The target was small ribosomal subunit protein bS6 from Chloroflexota, or possibly one domain of it.

Target sequence: MASNSVKEGPKVEDKQLRDYELVFIVSPEVGEEALEAIVGSVKQFITDKGGVISDEERWGKRRLAYPIKRFREGNYVLTRFKMKPAWSKELEANLKIAEGILRHLLVRLDS

Starting minibinder: NLKKKRIKFQRKLLTYLLFNAPPEAQPFLGTIDLNDFDEVIEKILSKLSEEQKKEFEEFSEKAYEEVMKEQ

Backbone model:
Amino acid sequence: MASNSVKEGPKVEDKQLRDYELVFIVSPEVGEEALEAIVGSVKQFITDKGGVISDEERWGKRRLAYPIKRFREGNYVLTRFKMKPAWSKELEANLKIAEGILRHLLVRLDS
Amino acid sequence: NLKKKRIKFQRKLLTYLLFNAPPEAQPFLGTIDLNDFDEVIEKILSKLSEEQKKEFEEFSEKAYEEVMKEQ
């Protein structure tokens, strides 16, 4: 069997940028300016913590099978970025309390 | 490019669940490490009805075909 190449280092993971994808659903009630402000604030948090925005996609309104706060639709936003894993808990906390964001999914990609 | 296709497929499944899973399953979706993908999916499926599981399986098959057609 192949020899195990043990790559043990100090806790480098906390100090290296990792790849993430963030999907979040924005309330259909917000106007276009508010949507841009919400997206911008998410990107600003990431860059303020030394992260790098790689890409952004907007897929428009998509239907929710279960209403969220009476909304049956939400605007889908996908942001790909690099960030230190140490900041993921704070990012999630901010997303949970962000007005206008109905739901989020933060995914750390394997490398 | 199989890694990129796998990640795209996994994103399609997680996004489907984000939009379609019942409230009982949503807590498993907040923050995910893709190394735990299979475990996360299993936990979510445990909260789905049989009908909901069938709908997810149908979506999964279509999503897989869609991703594998891409160049």

All structures and binding effects here were predicted by a model, so experiments might tell a different story.

## Design 1: K3P, L14Q, F19L, P22G

Consider K3P, L14Q, F19L and P22G, which together were predicted to worsen binding sharply. In the template, meaning the best design so far, K3 and F19 sat on the first helix. K3 hydrogen-bonded to the backbone of target D110, and F19 nestled against target I25, R62, L64 and Y76. Binder L14 grazed target L105 and V107, while P22 rested on target Y66. The variant could not be placed reliably, leaving the cause unclear.

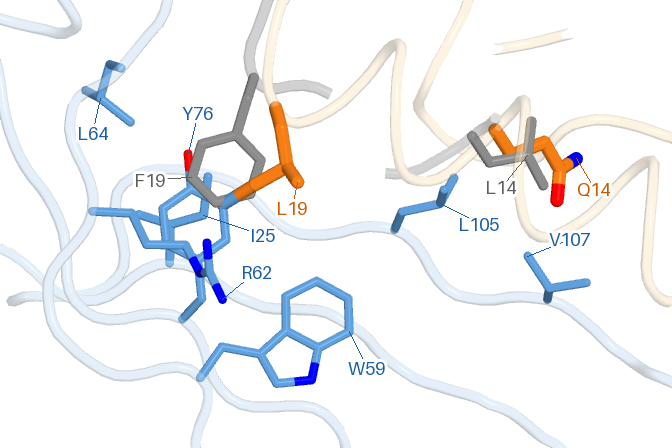
F19L and L14Q near target I25, Y76, L105 and V107, with old side chains in gray, new ones in orange and target residues in blue. Dashes in these pictures mark polar contacts in a single prediction; the description keeps to bonds found in a majority of the models.

## Design 2: P23V

The P23V variant probably bound much worse than the template. The proline, at the start of the binder's second helix, had lain against target Y66, and valine made no lasting contact. Proline may have served both to meet the aromatic ring and to hold this corner of the binder in shape.

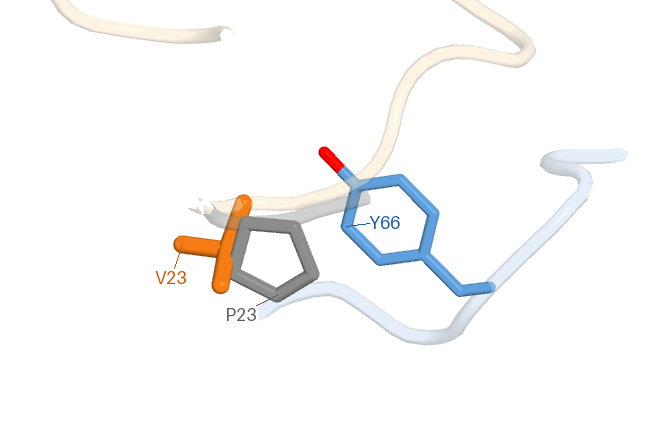
P23V beside target Y66.

## Design 3: T15E, L29I, L34V

The predicted effect of T15E, L29I and L34V on binding was a large reduction. Binder T15 had touched target Y76, L29 had met target L105, and L34 had covered target V107 and L109. No dependable complex emerged. Adding a charge and reshaping two leucines may have suited these largely nonpolar surfaces poorly.

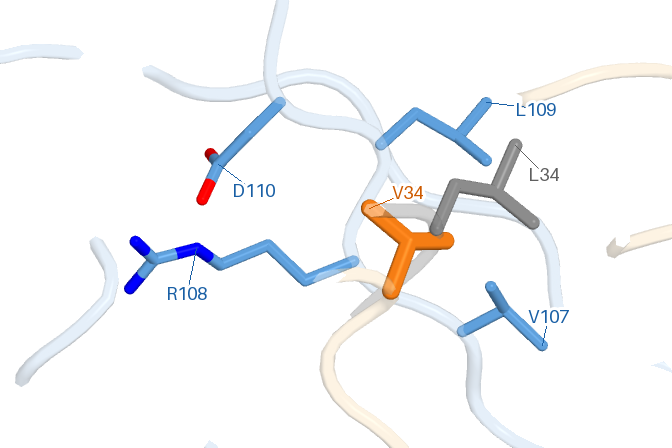
L34V with target V107, R108, L109 and D110.

## Design 4: F19M

The F19M variant showed essentially unchanged binding in the model, and the template stayed. Methionine retained the contacts with target R62 and Y76 and the backbone hydrogen bond to target A65, but let go of target I25 and L64. A flexible, nonpolar chain apparently did about as well as a ring here.

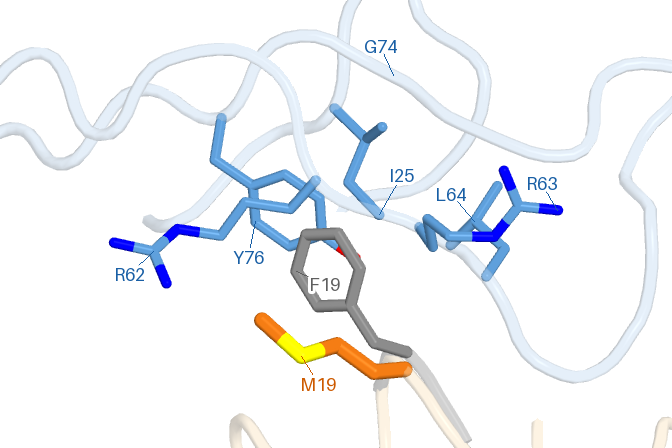
F19M among target I25, R62, L64 and Y76.

## Design 5: L2K, A21T, D36E, M68E

Introducing L2K, A21T, D36E and M68E lowered predicted affinity greatly. Binder positions 2, 36 and 68 had no regular target partner before or after. Loop residue 21 gained a backbone hydrogen bond to target R103, while binder Q26 lost its bond to that arginine and L18 slipped off target L105. These shifts did not clearly explain so large a drop.

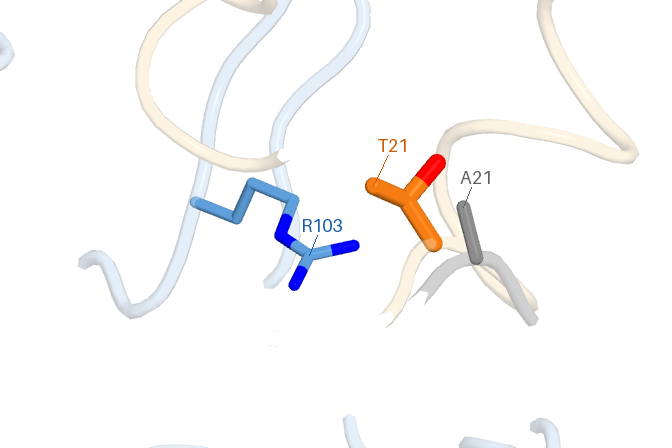
A21T beside target R103.

## Design 6: T31M, I32V, Q52E

Consider T31M, I32V and Q52E, which were predicted to improve binding. On the binder's strand, T31 had hydrogen-bonded to target E92 and touched L106. Methionine gave up the bond but lay across target S88, E92 and L106, bridging a helix and a strand.

Binder V32 preserved the backbone bonds to target L106 and R108, and E52 still hydrogen-bonded to target Y66. Methionine's longer reach was a plausible source of the gain, though it was never tested alone. All three swaps entered the template.

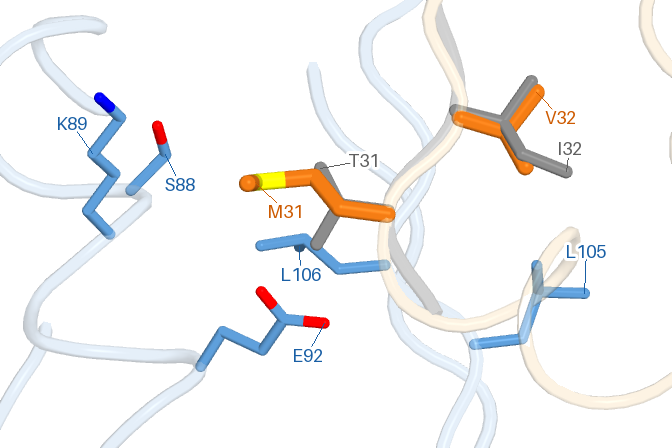
I32V and T31M with target S88, E92, L105 and L106.

## Design 7: L14E, Q26E, L34I

The variant with L14E, Q26E and L34I likely bound far more weakly. Binder E26 turned a hydrogen bond with target R103 into a salt bridge. However, E14 pressed a charge against nonpolar target L105 and V107, close to the similarly charged target E21, and I34 lost leucine's contact with V107. Those costs may have outweighed the new charge pair.

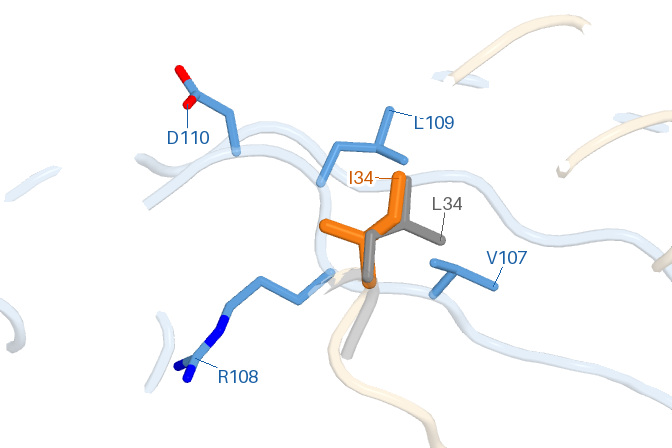
L34I with target V107, R108 and L109.

## Design 8: L18F, M31N, V40T

The computed effect of L18F, M31N and V40T was a reduction in binding. Binder L18, on the first helix, had sat among target V23, I25, R103 and L105. Phenylalanine also reached target H104 but lost a backbone bond to R103. Binder N31 hydrogen-bonded to target E92 while leaving S88 and L106, and position 40 stayed out of contact. No single swap could be blamed.

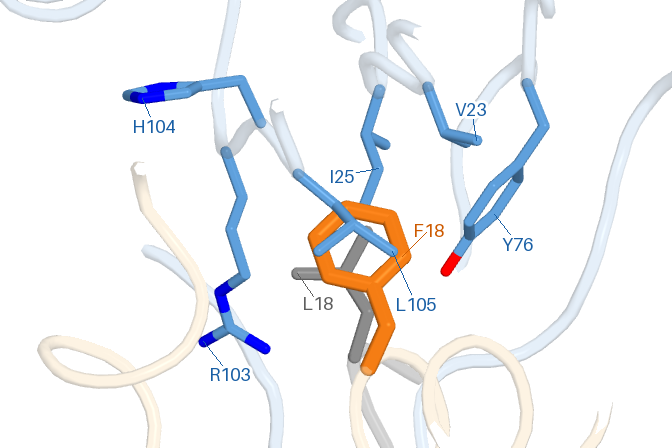
L18F among target V23, I25, R103, H104 and L105.

## Design 9: N20Y

The N20Y variant showed reduced binding in the prediction. At the end of the binder's first helix, asparagine and tyrosine both leaned on target A65. The larger ring found no additional partner, and the contacts gave no clear reason for the decline.

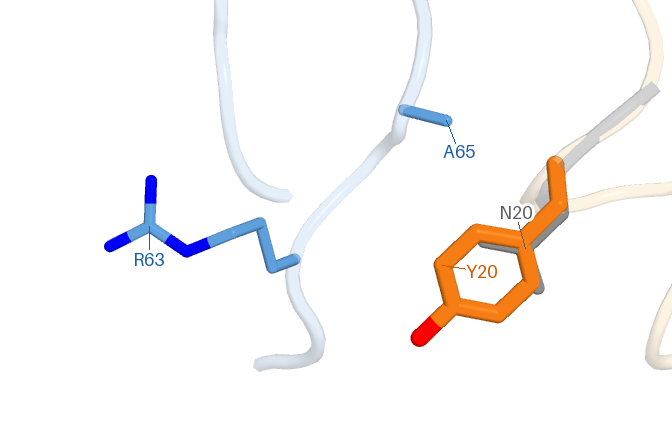
N20Y near target R63 and A65.

## Design 10: T15I

Introducing T15I raised the binder's predicted affinity. Threonine had touched target Y76, and isoleucine kept that contact while extending to target V23. Both side chains branch close to the backbone, but isoleucine is longer and has no hydroxyl, so it probably fitted this hydrophobic part of the target's sheet better. The swap joined the template.

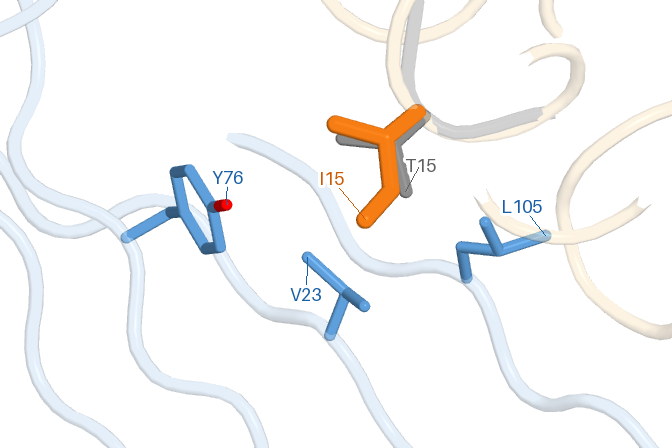
T15I with target V23, Y76 and L105.

## Design 11: R11Y, V32M, E52D

Consider R11Y, V32M and E52D, which were expected to weaken binding severely. On the first helix, R11 had formed a salt bridge with target E21, despite the positive target R80 nearby. Tyrosine made a neutral hydrogen bond instead and added contacts with target V23, L78 and V107.

Binder M32 shifted from target L105 to V107, and D52 still bonded to target Y66. Losing the salt bridge may have mattered, along with another that disappeared between binder R6 and target D110.

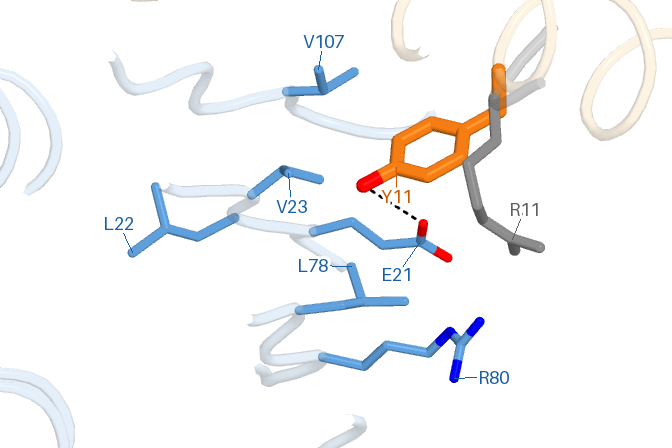
R11Y among target E21, V23, L78, R80 and V107.

## Design 12: P22A, L29F, D33W

The variant with P22A, L29F and D33W probably bound much less tightly. Binder A22 still met target Y66, and W33 lay along target R108, which aspartate had only brushed. In the second helix, L29 had fitted against target L105, whereas phenylalanine merely skimmed R103, H104 and L105. A poorly seated ring or a looser loop without proline could have contributed.

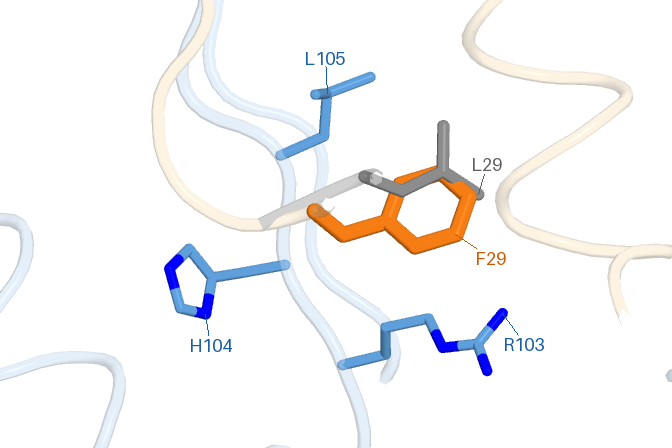
L29F near target R103, H104 and L105.

## Design 13: R6H, L29F, N35R, E52V

The modelled effect of R6H, L29F, N35R and E52V was a steep fall in binding. Binder H6 lost arginine's salt bridge to target D110, V52 could not hydrogen-bond to target Y66, and F29 again only skimmed the target strand. Binder R35 formed its own bridge to D110, but came close to the positive target R108, which may have limited its value.

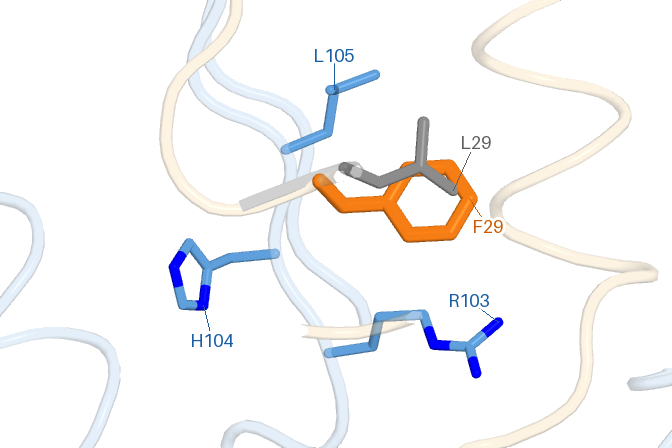
L29F alongside target R103, H104 and L105.

## Design 14: A21V, Q26M, G30A, L34Y

The variant with A21V, Q26M, G30A and L34Y showed greatly reduced predicted binding. In the template, A21 grazed target Y66 and Q26 lay against target R103. Binder G30 and L34 flanked the strand, making backbone bonds to target L106 and R108, respectively. The model found no trustworthy placement for the variant. Extra bulk at either end might have disrupted the strand pairing.

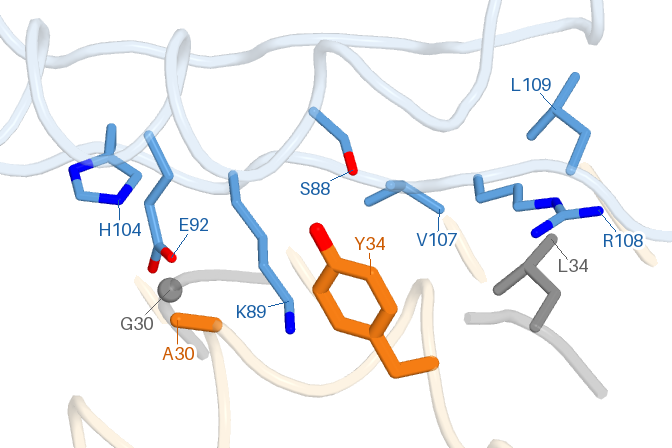
L34Y and G30A, overlaid on the template's pose, with target E92, H104, V107, R108 and L109.

## Design 15: P22E

Introducing P22E cut predicted affinity drastically. This loop proline had rested on target Y66, and with glutamate the binder had no convincing bound position. The earlier glycine and alanine swaps here also belonged to much weaker designs. This isolated change suggested that proline's rigidity, its nonpolar ring or both were important.

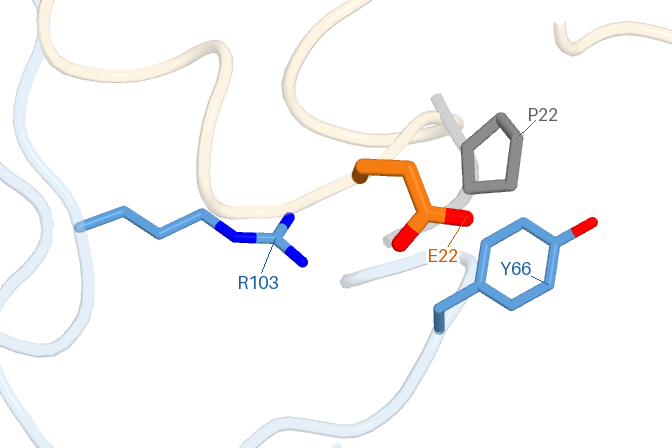
P22E, overlaid on the template's pose, with target Y66 and R103.

## Design 16: R6M, L18F, L34E, E52D

Consider R6M, L18F, L34E and E52D, which were predicted to reduce binding substantially. Binder F18 kept leucine's contacts and added target H104, while D52 maintained the bond to target Y66. Binder M6 lost the salt bridge to target D110. E34 bonded to that residue's backbone, but left target V107 and brought two negative charges together, a plausible penalty at a site previously filled by leucine.

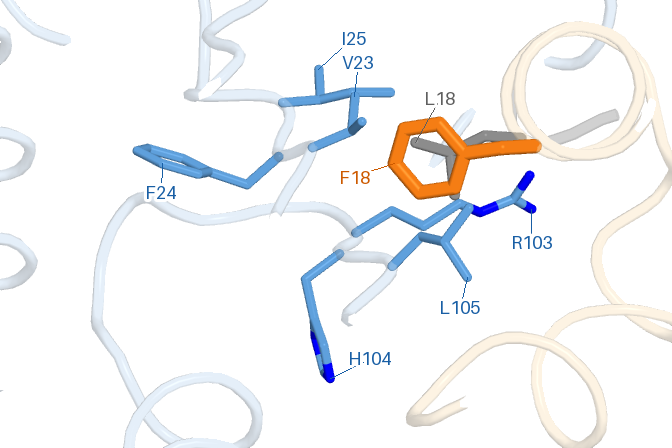
L18F with target V23, I25, R103, H104 and L105.

## Design 17: L18F, M31N, E52D

The variant with L18F, M31N and E52D probably bound about as well as the template, which was retained. Binder F18 added contacts with target Y76 and H104. N31 traded methionine's broad coverage for a hydrogen bond to target E92, and D52 only brushed target Y66.

Gains and losses may have cancelled. Design 8 shared two of these swaps and fared worse, but both its third swap and its template differed.

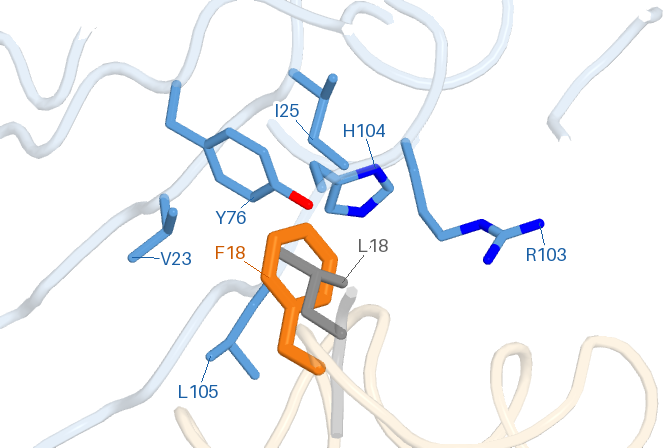
L18F among target V23, I25, Y76, H104 and L105.

## Design 18: L18F, F19M, N35K, I44A

The predicted effect of L18F, F19M, N35K and I44A was an improvement in binding. Binder F18 spread across target V23, I25, Y76, R103, H104 and L105. Its neighbor M19 kept only target Y76, losing phenylalanine's other contacts and the backbone bond to target A65. Binder K35 grazed target S111 instead of D110, and position 44 remained out of contact.

A smaller residue at 19 may have helped accommodate the ring at 18, since the other L18F designs had kept F19 and had not improved. That pairing was never isolated, and all four swaps passed into the template.

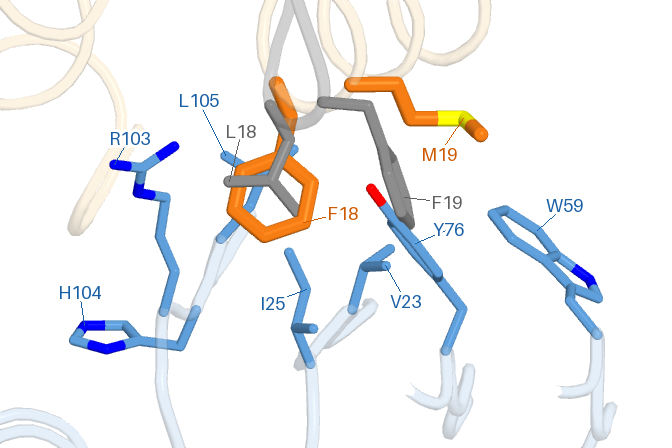
L18F and F19M with target V23, I25, W59, Y76 and L105.

## Design 19: L14A, F18Y, M31L

The variant with L14A, F18Y and M31L showed far weaker binding in the model and could not be positioned with any certainty. Binder L14 had touched target V107, F18 had covered the patch around target V23 and I25, and M31 had spanned target S88, K89, E92 and L106. Shortening two side chains and adding a hydroxyl on a hydrophobic patch were all possible causes.

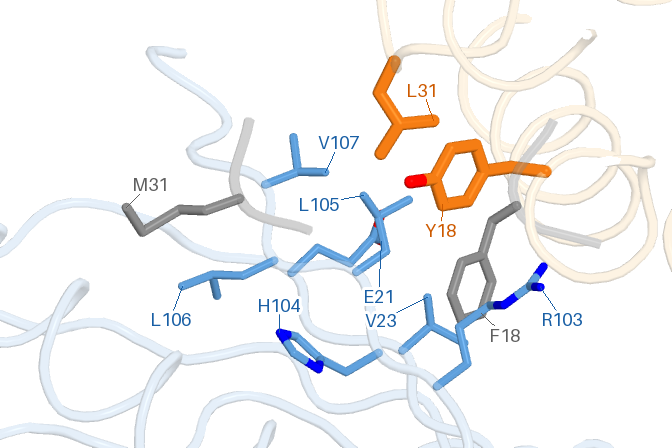
F18Y and M31L with target V23, R103, L105 and L106.

## What the predictions favored

The best design overall was design 18, which carried T15I, L18F, F19M, T31M, I32V, N35K, I44A and Q52E. It had a confidently modelled interface and was predicted to bind far better than the starting minibinder.

Final sequence: NLKKKRIKFQRKLLIYLFMNAPPEAQPFLGMVDLKDFDEVIEKALSKLSEEEKKEFEEFSEKAYEEVMKEQ

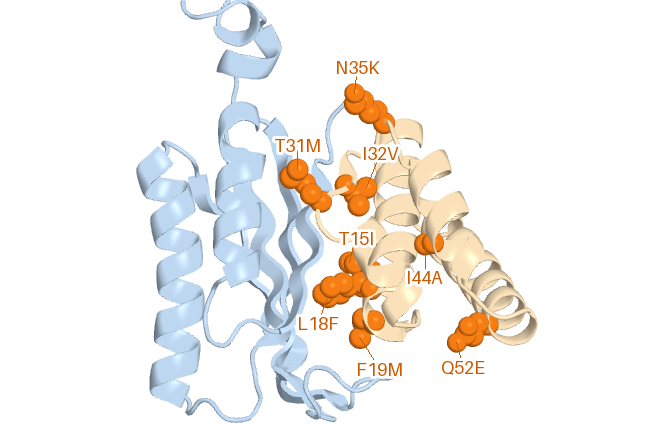
The final complex, with the target in pale blue, the binder in pale orange and side chains that differ from the start as orange spheres.

The predictions favored a nonpolar helix face against the target's sheet. Isoleucine at binder position 15 was the clearest single gain, supported by I7, L14 and the combination of F18 with M19. At the edge of that face, binder R11 supplied a positive partner for target E21.

They also favored keeping the backbone pairing between binder residues 30 to 34 and target L106 and R108. The best version had glycine at 30, a long methionine at 31 reaching the target's helix, valine at 32, aspartate at 33 facing target R108, and leucine at 34 covering target V107 and L109. Around target Y66, the model preferred prolines at binder positions 22 and 23, with a hydrogen-bonding residue at 52.

The clearest things to avoid were replacing either proline and putting tyrosine at binder position 20. With less certainty, because the swaps came in groups, the predictions also argued against acidic residues at 14, 15 or 34, substitutes for L29 or L34, and loss of the positive charge at 11.